The target was PhnN, a ribose 1,5-bisphosphate phosphokinase from an Alphaproteobacteria bacterium.

Target sequence: MSGALFLIVGPSGAGKDTLIAGARNYLSEGYAFPRRTITRPVQSGGEDHIAANVAAFEAQERAGAFALSWRAHGVAYGIPTNIVEYLANGTHVVINVSRTVVADAKARFAPTRVILVTASPTVLRERLQARGREAPDGIDERLNRAQPVTADAVVVNDGALEPAVEAFVTALKG

The site was an alanine-rich surface of helices and loops, dotted with polar and charged side chains. The starting design was a 65-residue, three-helix minibinder.

Starting sequence: DFEEKLAEADRLLREARREGVTFAEYDRLAREFERVYRASTPEEKEIFNNFPNAFRTVRFLMERQ

Predicted complex (target, then binder):
């Protein structure tokens, strides 16, 4: 029986990577948390990803080294193809992806589960402003333009981390 | 040179992914890739380390056919 592909989506500032890191501590067997390959330097904000320059990313993409890939705001993102092996062996895979790849992922992998991680607009704005992001108007516009996605579970990350991680782990088990 | 290594890794993996590749052909391509990978610096390996994963996936899929 194959593992499920868990697609973690949600707006910037929702804390998706924090929840994924927290879940990794609790779900050691039966779950894989692959690192994304991103054309952004690793030293920018402490995200645990594989940094690649554009040429290296494009070579990997062209050669078929990514199961899924996309671009957002001048940055490219790739999910390693070894998720195919994990899923075939019954291991669940948890990945942070853009909403734009959800339909493609559902067409290529089964079963899939979509988990929306979000927070209130006020909390999202505060988190993005604290990181020195662009003007608040741009933040609000991005939140308002988000493509609707049908989620199998919603995790609201407004407050304390521990309850949000617990809810997220529950969604990964369900 | 890193660019040459990257071009070689790209070519080898694309060849390994072609339809109808035999296990003997795969083994030759994977050994060639291993030589490129071993000759790479730690920094270079960090940049293109998804290629080893992709080679393993190709082998996995071949074994399931």
């Amino acid at each position: 029986m194959s593992g499920a592909l868990f697609l973690i989506v949600g707006p910037s500032g929702a804390g998706k990577d924090t929840l994924i890191a927290g879940a990794r501590n609790y779900l050691s067997e039966g779950y894989a948390f692959p690192r994304r390959t991103i054309t952004r330097p690793v030293q920018s904000g402490g995200e645990d990803h594989i940094a690649a320059n554009v040429a290296a990313f494009e070579a990997q993409e062209r050669a078929g080294a990514f199961a899924l890939s996309w671009r957002a705001h001048g940055v490219a993102y790739g999910i390693p193809t070894n998720i195919v092996e994990y899923l075939a062996n019954g291991t669940h895979v948890v990945i942070n992806v853009s909403r734009t790849v959800v339909a493609d992922a559902k067409a290529r992998f089964a079963p899939t589960r979509v988990i929306l991680v979000t927070a209130s607009p006020t909390v999202l704005r505060e988190r993005l402003q604290a990181r020195g992001r662009e003007a608040p108007d741009g933040i609000d516009e991005r939140l308002n333009r988000a493509q609707p996605v049908t989620a199998d579970a919603v995790v609201v990350n407004d407050g304390a981390l521990e309850p949000a991680v617990e809810a997220f782990v529950t969604a990964l088990k369900g | 040179d890193f660019e040459e290594k990257l071009a070689e890794a790209d070519r080898l993996l694309r060849e390994a992914r072609r339809e109808g590749v035999t296990f003997a052909e795969y083994d030759r391509l994977a050994r060639e890739f291993e030589r490129v990978y071993r000759a790479s610096t730690p920094e270079e390996k960090e940049i293109f380390n998804n290629f080893p994963n992709a080679f393993r996936t190709v082998r996995f899929l071949m074994e399931r056919q």

Binder helix 1 lay along target A56, A59, R62 and A63, while helix 3 ran from target I50 past Q60 to T81, E85 and A88. All structures and effects on binding were computed predictions, plausible but unmeasured. Each mutant was compared with the parent, the best design so far, and every edit was to the binder.

## Mutant 1: F60L, R64K

F60 rested on target E85 and A88, and R64 grazed A88. The predicted effect was strongly negative, and the binder could not be placed reliably. Leucine may have covered that helix less well than the ring, but neither edit was tested alone.

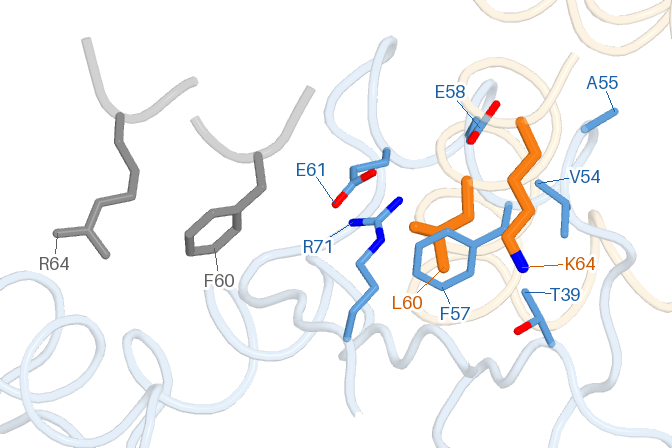
F60L and R64K overlaid on the parent's pose, with old side chains gray, new ones orange and target residues, including V54, F57 and E58, blue. Throughout, dashed lines are the polar contacts of just the one model drawn; some don't hold up in repeat predictions, and the text doesn't count them.

## Mutant 2: E43R, R64N

E43 had no lasting target contact, and R64 only brushed target A88. The pair was predicted to destabilize the complex severely, leaving no dependable binding mode. Such sparse contacts did not explain the loss.

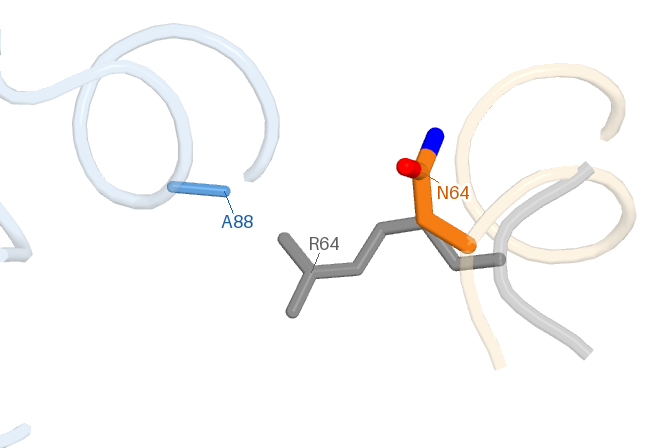
R64N overlaid on the parent's pose, beside target A88.

## Mutant 3: F51Y, A54S

Midway along helix 3, F51 lay against target Q60 and A54 against target A65. The predicted effect was large and negative, with the binder's position uncertain. Each edit added a hydroxyl, which may have been costly to bury without a hydrogen-bond partner.

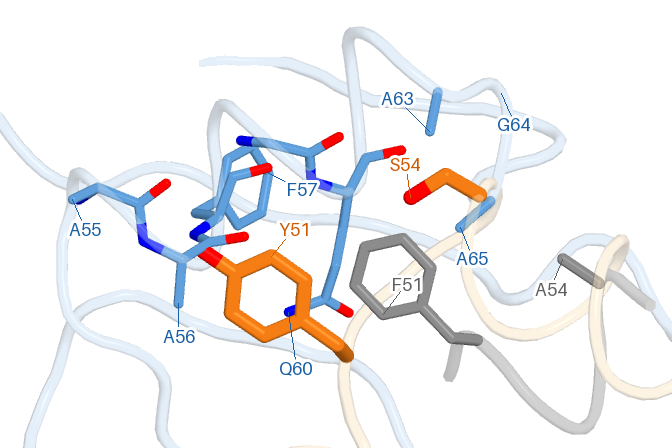
F51Y and A54S overlaid on the parent's pose, near target Q60 and A65.

## Mutant 4: L13W, R17Y, E46D, F48L

L13 touched target A63 and A65, while R17 met target G64 and hydrogen-bonded to the A63 backbone. E46 and F48 skimmed target I50 and Q60, respectively. These edits were predicted to destabilize the complex, and no clear pose emerged. Two bulky rings may have crowded a surface that small residues let the helix approach closely.

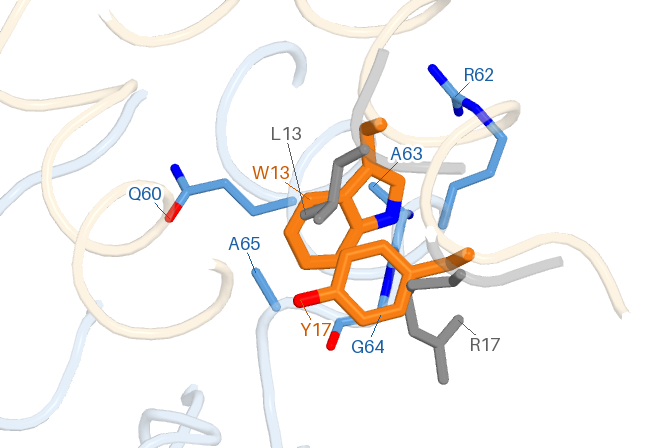
L13W and R17Y overlaid on the parent's pose, near target A63, G64 and A65.

## Mutant 5: D10E, E34M, E43R, N53F

D10 touched target A59 and formed a salt bridge with R62; N53 touched target N82. E34 and E43 had no steady partners. The predicted effect was strongly positive, and this mutant became the parent.

The longer E10 kept the bridge and packed against target A59, R62 and A63. F53 covered target P80 and N82, its backbone bonding to target T81, and binder T57 gained a hydrogen bond to the T81 backbone. R43 grazed target A51, while M34 stayed clear. Broader packing by both helices probably helped, though no single edit could be credited.

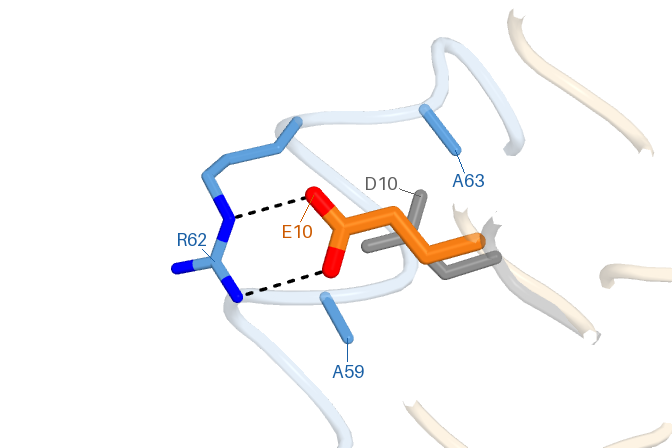
D10E with target A59, R62 and A63.

## Mutant 6: V21I, F53N

V21 sat in a loop off the interface, and F53 lay over target P80 and N82. The mutant was predicted to destabilize the complex greatly and had no reliable placement. Aromatic rings pack well on proline, and this parent may have depended on that contact, although V21I could also have contributed.

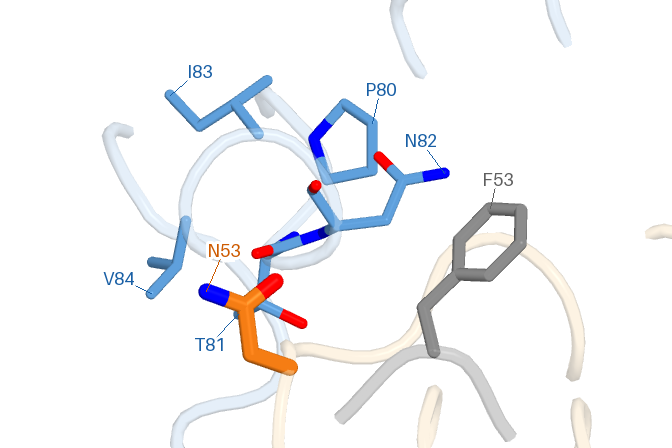
F53N overlaid on the parent's pose, near target P80, T81 and N82.

## Mutant 7: F2Y, I47V

F2 rested on target A56; I47 touched target A52 and made a backbone hydrogen bond to Q60. The predicted effect was strongly negative. The binder shifted, Y2 lost steady contact, and V47 only brushed target A56 and Q60. A more polar ring and a shorter branch probably fitted these alanines less well.

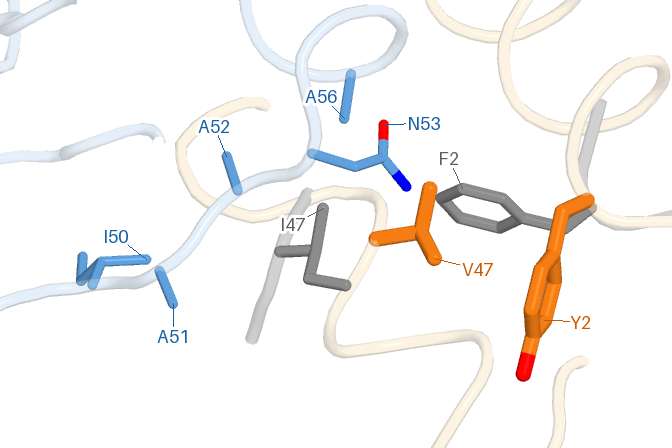
I47V and F2Y near target I50, A52 and A56.

## Mutant 8: T22S, R43E, F53N, F60M

Loop residue T22 had no steady contact, and R43 grazed target A51. F53 covered target P80 and N82, and F60 target E85 and A88. Together the edits had a negative predicted effect. M60 added target V84 and binder N49 reached target I50, but E43 lost contact and N53 retained only target N82. The losses may have outweighed the gains.

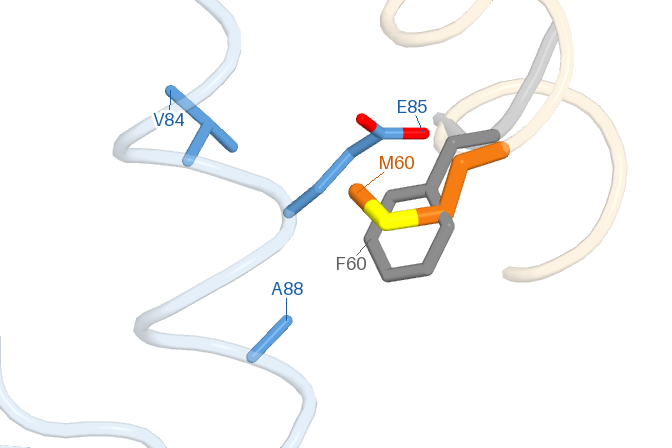
F60M with target V84, E85 and A88.

## Mutant 9: E19P, F23M

Neither E19, in the loop after helix 1, nor F23, in helix 2, touched the target steadily. The pair was predicted to stabilize the complex and was carried forward. The new residues also stayed off the interface, so contacts offered no explanation; proline may have stiffened the loop.

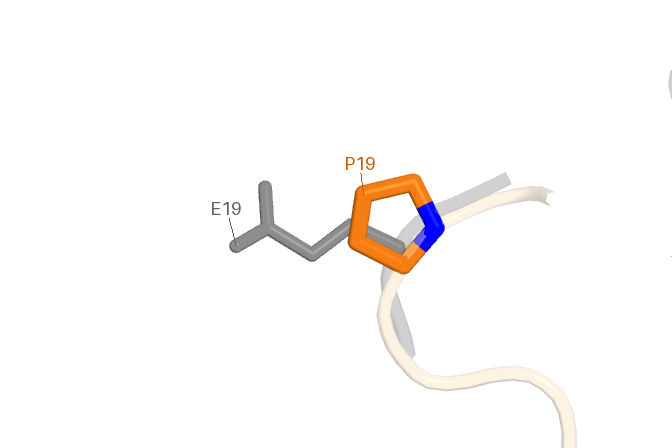
E19P, with no target residue near enough to draw.

## Mutant 10: Y26L, P52K

Y26 in helix 2 and P52 in helix 3 both lacked steady target contacts. The predicted effect was positive, making this the new parent.

Neither replacement engaged the target, but contacts changed nearby. T57 gained a hydrogen bond to target E85, and I47 traded its backbone bond to target Q60 for packing. N50 lost its own backbone bond to Q60 and its contact with target F66. Removing a proline may have regularized helix 3, though Y26L could equally have adjusted the fold.

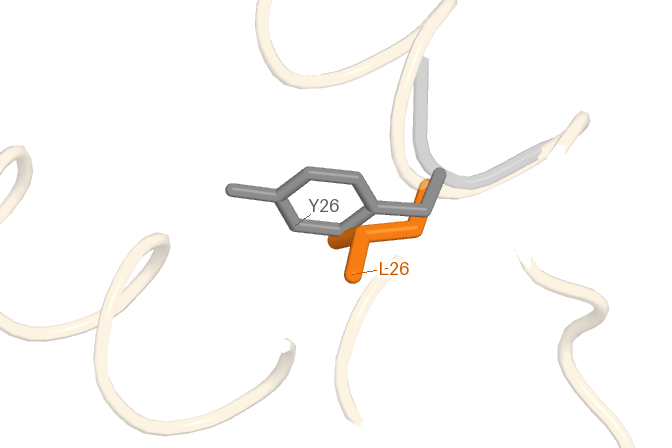
Y26L, with no target residue near enough to draw.

## Mutant 11: F53N, T57V

F53 covered target P80 and N82, while T57 hydrogen-bonded to target T81 and E85. The predicted effect was neutral, so the parent stayed. N53 kept only target N82, and V57 packed against target T81, N82 and V84 without hydrogen bonds. A new salt bridge from binder R56 to target E85 may have compensated.

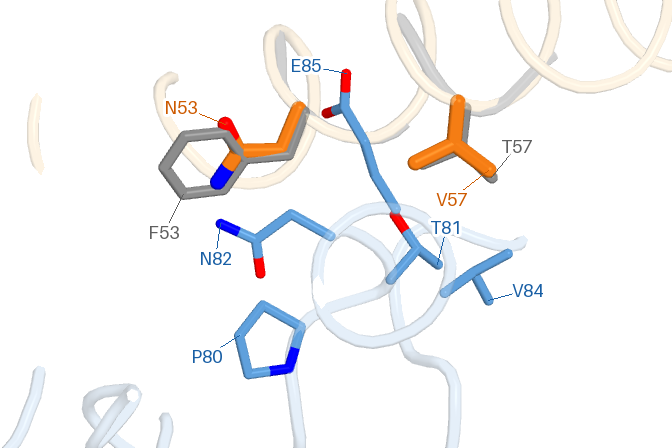
T57V and F53N with target P80, T81, N82, V84 and E85.

## Mutant 12: I47S, F53P

I47 lay against target A52 and Q60; F53 covered target P80 and N82 and bonded through its backbone to T81. The edits were predicted to destabilize the complex. S47 held only a backbone bond to target Q60, and P53 touched only target N82. Despite some new packing elsewhere, F2 left target A56 and E46 lost its salt bridge to target R35. Serine's small size or proline's missing amide hydrogen could have unsettled helix 3.

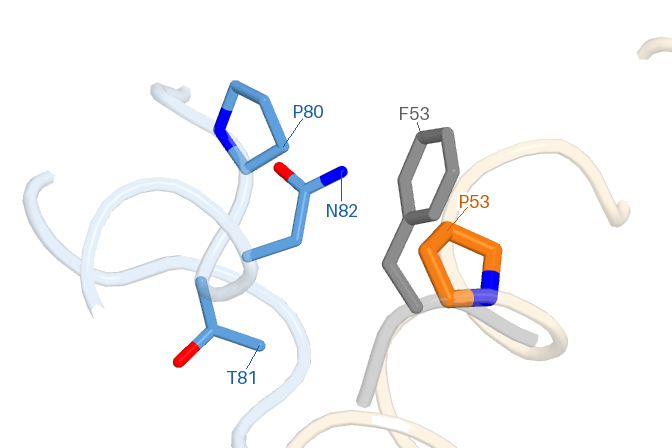
F53P with target P80, T81 and N82.

## Mutant 13: E10V, R56K

E10 formed a salt bridge with target R62, and R56 skimmed target E85. Predicted stability was essentially unchanged. V10 lost the bridge but still touched target A59 and A63, and K56 remained a glancing contact. Covering the alanines may have been enough at position 10.

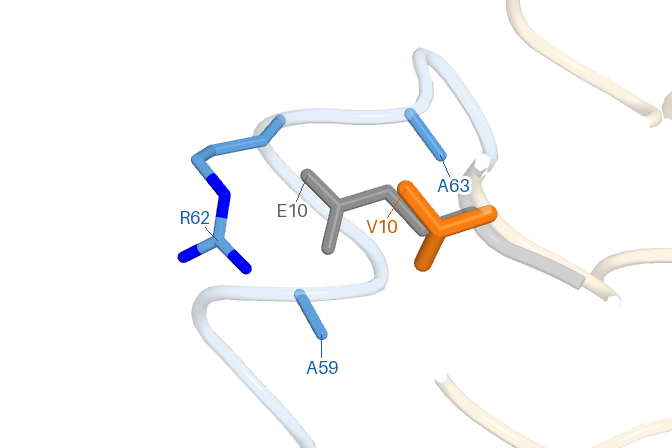
E10V with target A59, R62 and A63.

## Mutant 14: M23F, F53N

Both edits restored starting residues. M23 was off the interface, and F53 covered target P80 and N82. The predicted effect was neutral. N53 lost target P80 but kept N82 and the backbone bond to T81. The ring seemed dispensable in this parent, perhaps because helix 3 now sat well without it.

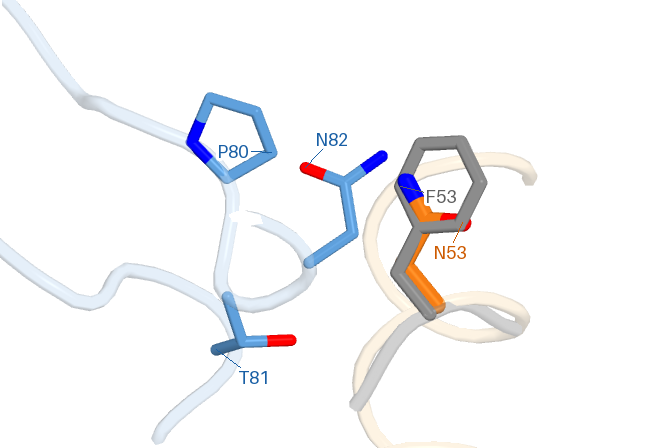
F53N with target P80, T81 and N82.

## Mutant 15: L6I, E10M

L6 rested on target A56 and A59, and E10 paired with target R62. The mutant was predicted neither to stabilize nor to destabilize the complex. I6 made only light contact, while M10 kept target A59 and A63, again suggesting that the salt bridge was optional.

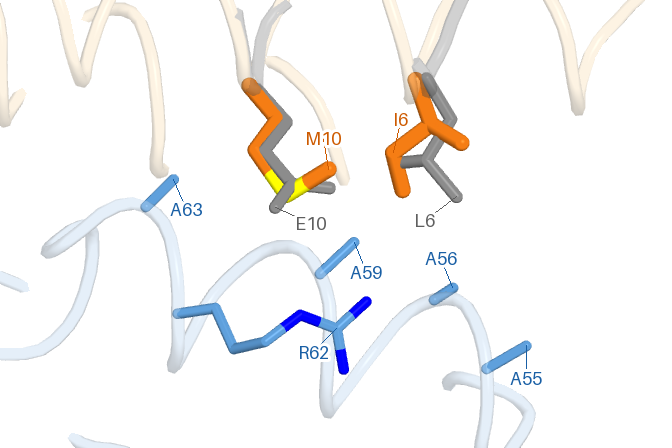
E10M and L6I near target A56, A59, R62 and A63.

## Mutant 16: R17H, F53L

R17 touched target G64, and F53 target P80 and N82. Little change was predicted. H17 kept its neighbor and added a hydrogen bond to the target A63 backbone, whereas L53 held only target N82. That bond and a bridge from binder R56 to target E85 may have offset the loss.

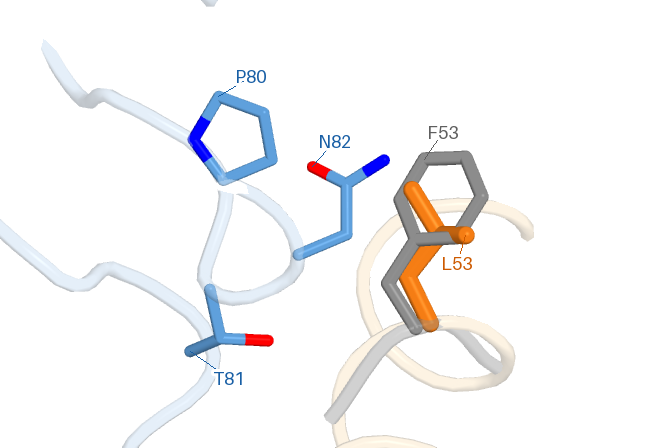
F53L with target P80, T81 and N82.

## Mutant 17: R43L, E46Q

R43 hydrogen-bonded to the backbone of target A51, and E46 paired with target R35. The predicted effect was again neutral. Both interactions disappeared, and Q46 settled against target I50. Polar contacts at this edge probably added little, since water competes for them.

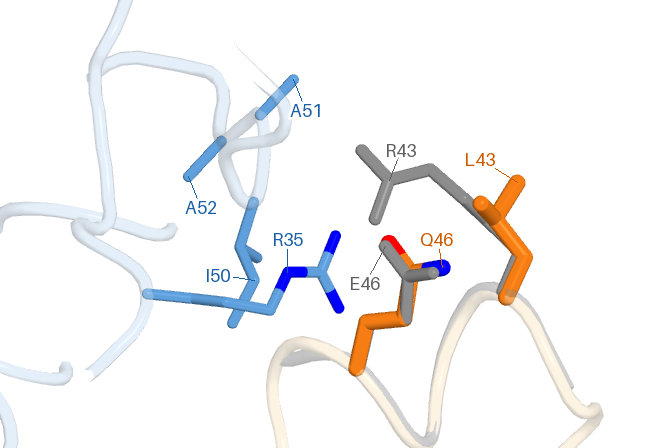
E46Q and R43L with target R35, I50, A51 and A52.

## Mutant 18: E46P, F53W

E46 bridged to target R35, and F53 lay over target P80 and N82. The complex was predicted to be about as stable as before. P46 touched target I50; W53 kept target N82 and the T81 bond but missed P80. The larger ring apparently added nothing, and proline was perhaps tolerated because it sat early in the helix.

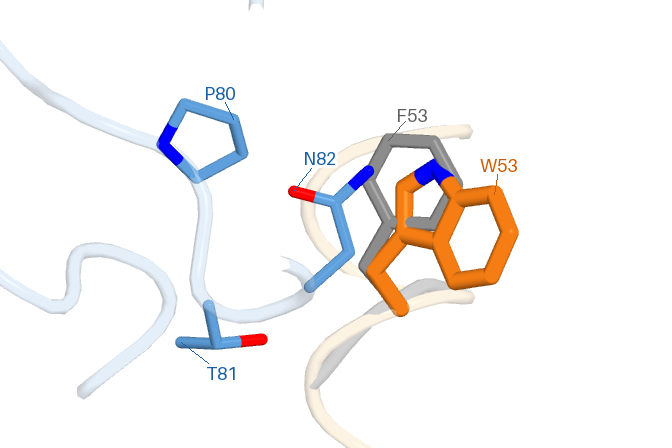
F53W with target P80, T81 and N82.

## Mutant 19: F2L, E10R, N50V, T57H

F2 touched target A56, and E10 paired with target R62. N50 hydrogen-bonded to target T37 and Q60, and T57 to target T81 and E85. The predicted effect was strongly negative, with no trustworthy pose. R10 may have repelled target R62, valine lacked asparagine's bonding amide, and histidine may have been too bulky, but the causes could not be separated.

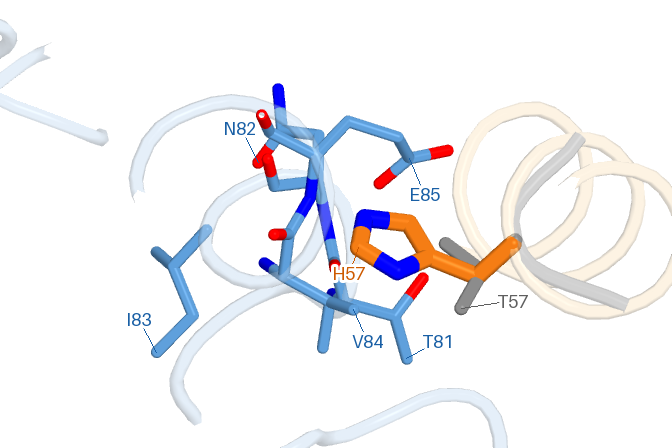
T57H overlaid on the parent's pose, near target T81, V84 and E85.

## Final design

Mutant 10 was the best overall, with a large positive predicted effect relative to the start. It carried D10E, E19P, F23M, Y26L, E34M, E43R, P52K and N53F.

Final sequence: DFEEKLAEAERLLREARRPGVTMAELDRLAREFMRVYRASTPREKEIFNNFKFAFRTVRFLMERQ

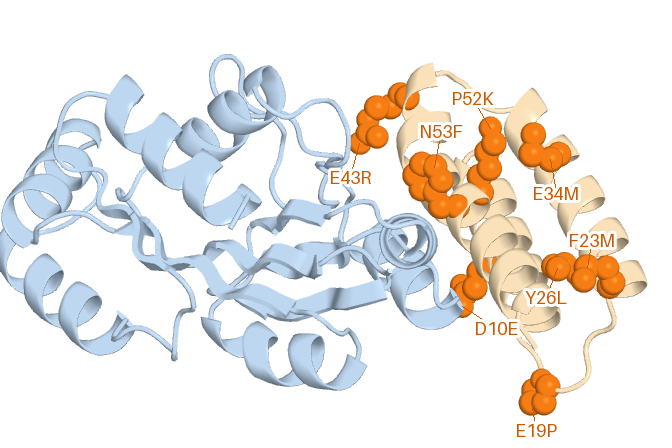
The final complex, with the target pale blue, the binder pale orange and side chains that differ from the start as orange spheres.

The predictions favored nonpolar cover for the target's alanines, supplied by binder F2, L6, L13, I47 and A54, with F51 against target Q60 and F60 over target V84, E85 and A88. Binder N50 and T57 provided central hydrogen bonds, although the similarly sized valine was tolerated at 57. Position 10 accepted glutamate, valine or methionine, all of which reached target A59 and A63. At 53, only phenylalanine reached target P80, but asparagine, leucine and tryptophan were tolerated once the four edits of mutants 9 and 10, all off the interface, were in place. The charges at 43 and 46 appeared optional.

The disfavored changes always came in combinations, so each remained only a suspect. The predictions argued against hydroxyls at binder positions 2, 51 and 54, large rings at 13 and 17, smaller residues at 47, proline at 53, and replacing F60 or R64. They also cautioned against a positive charge at 10, facing target R62, together with valine at 50 and histidine at 57.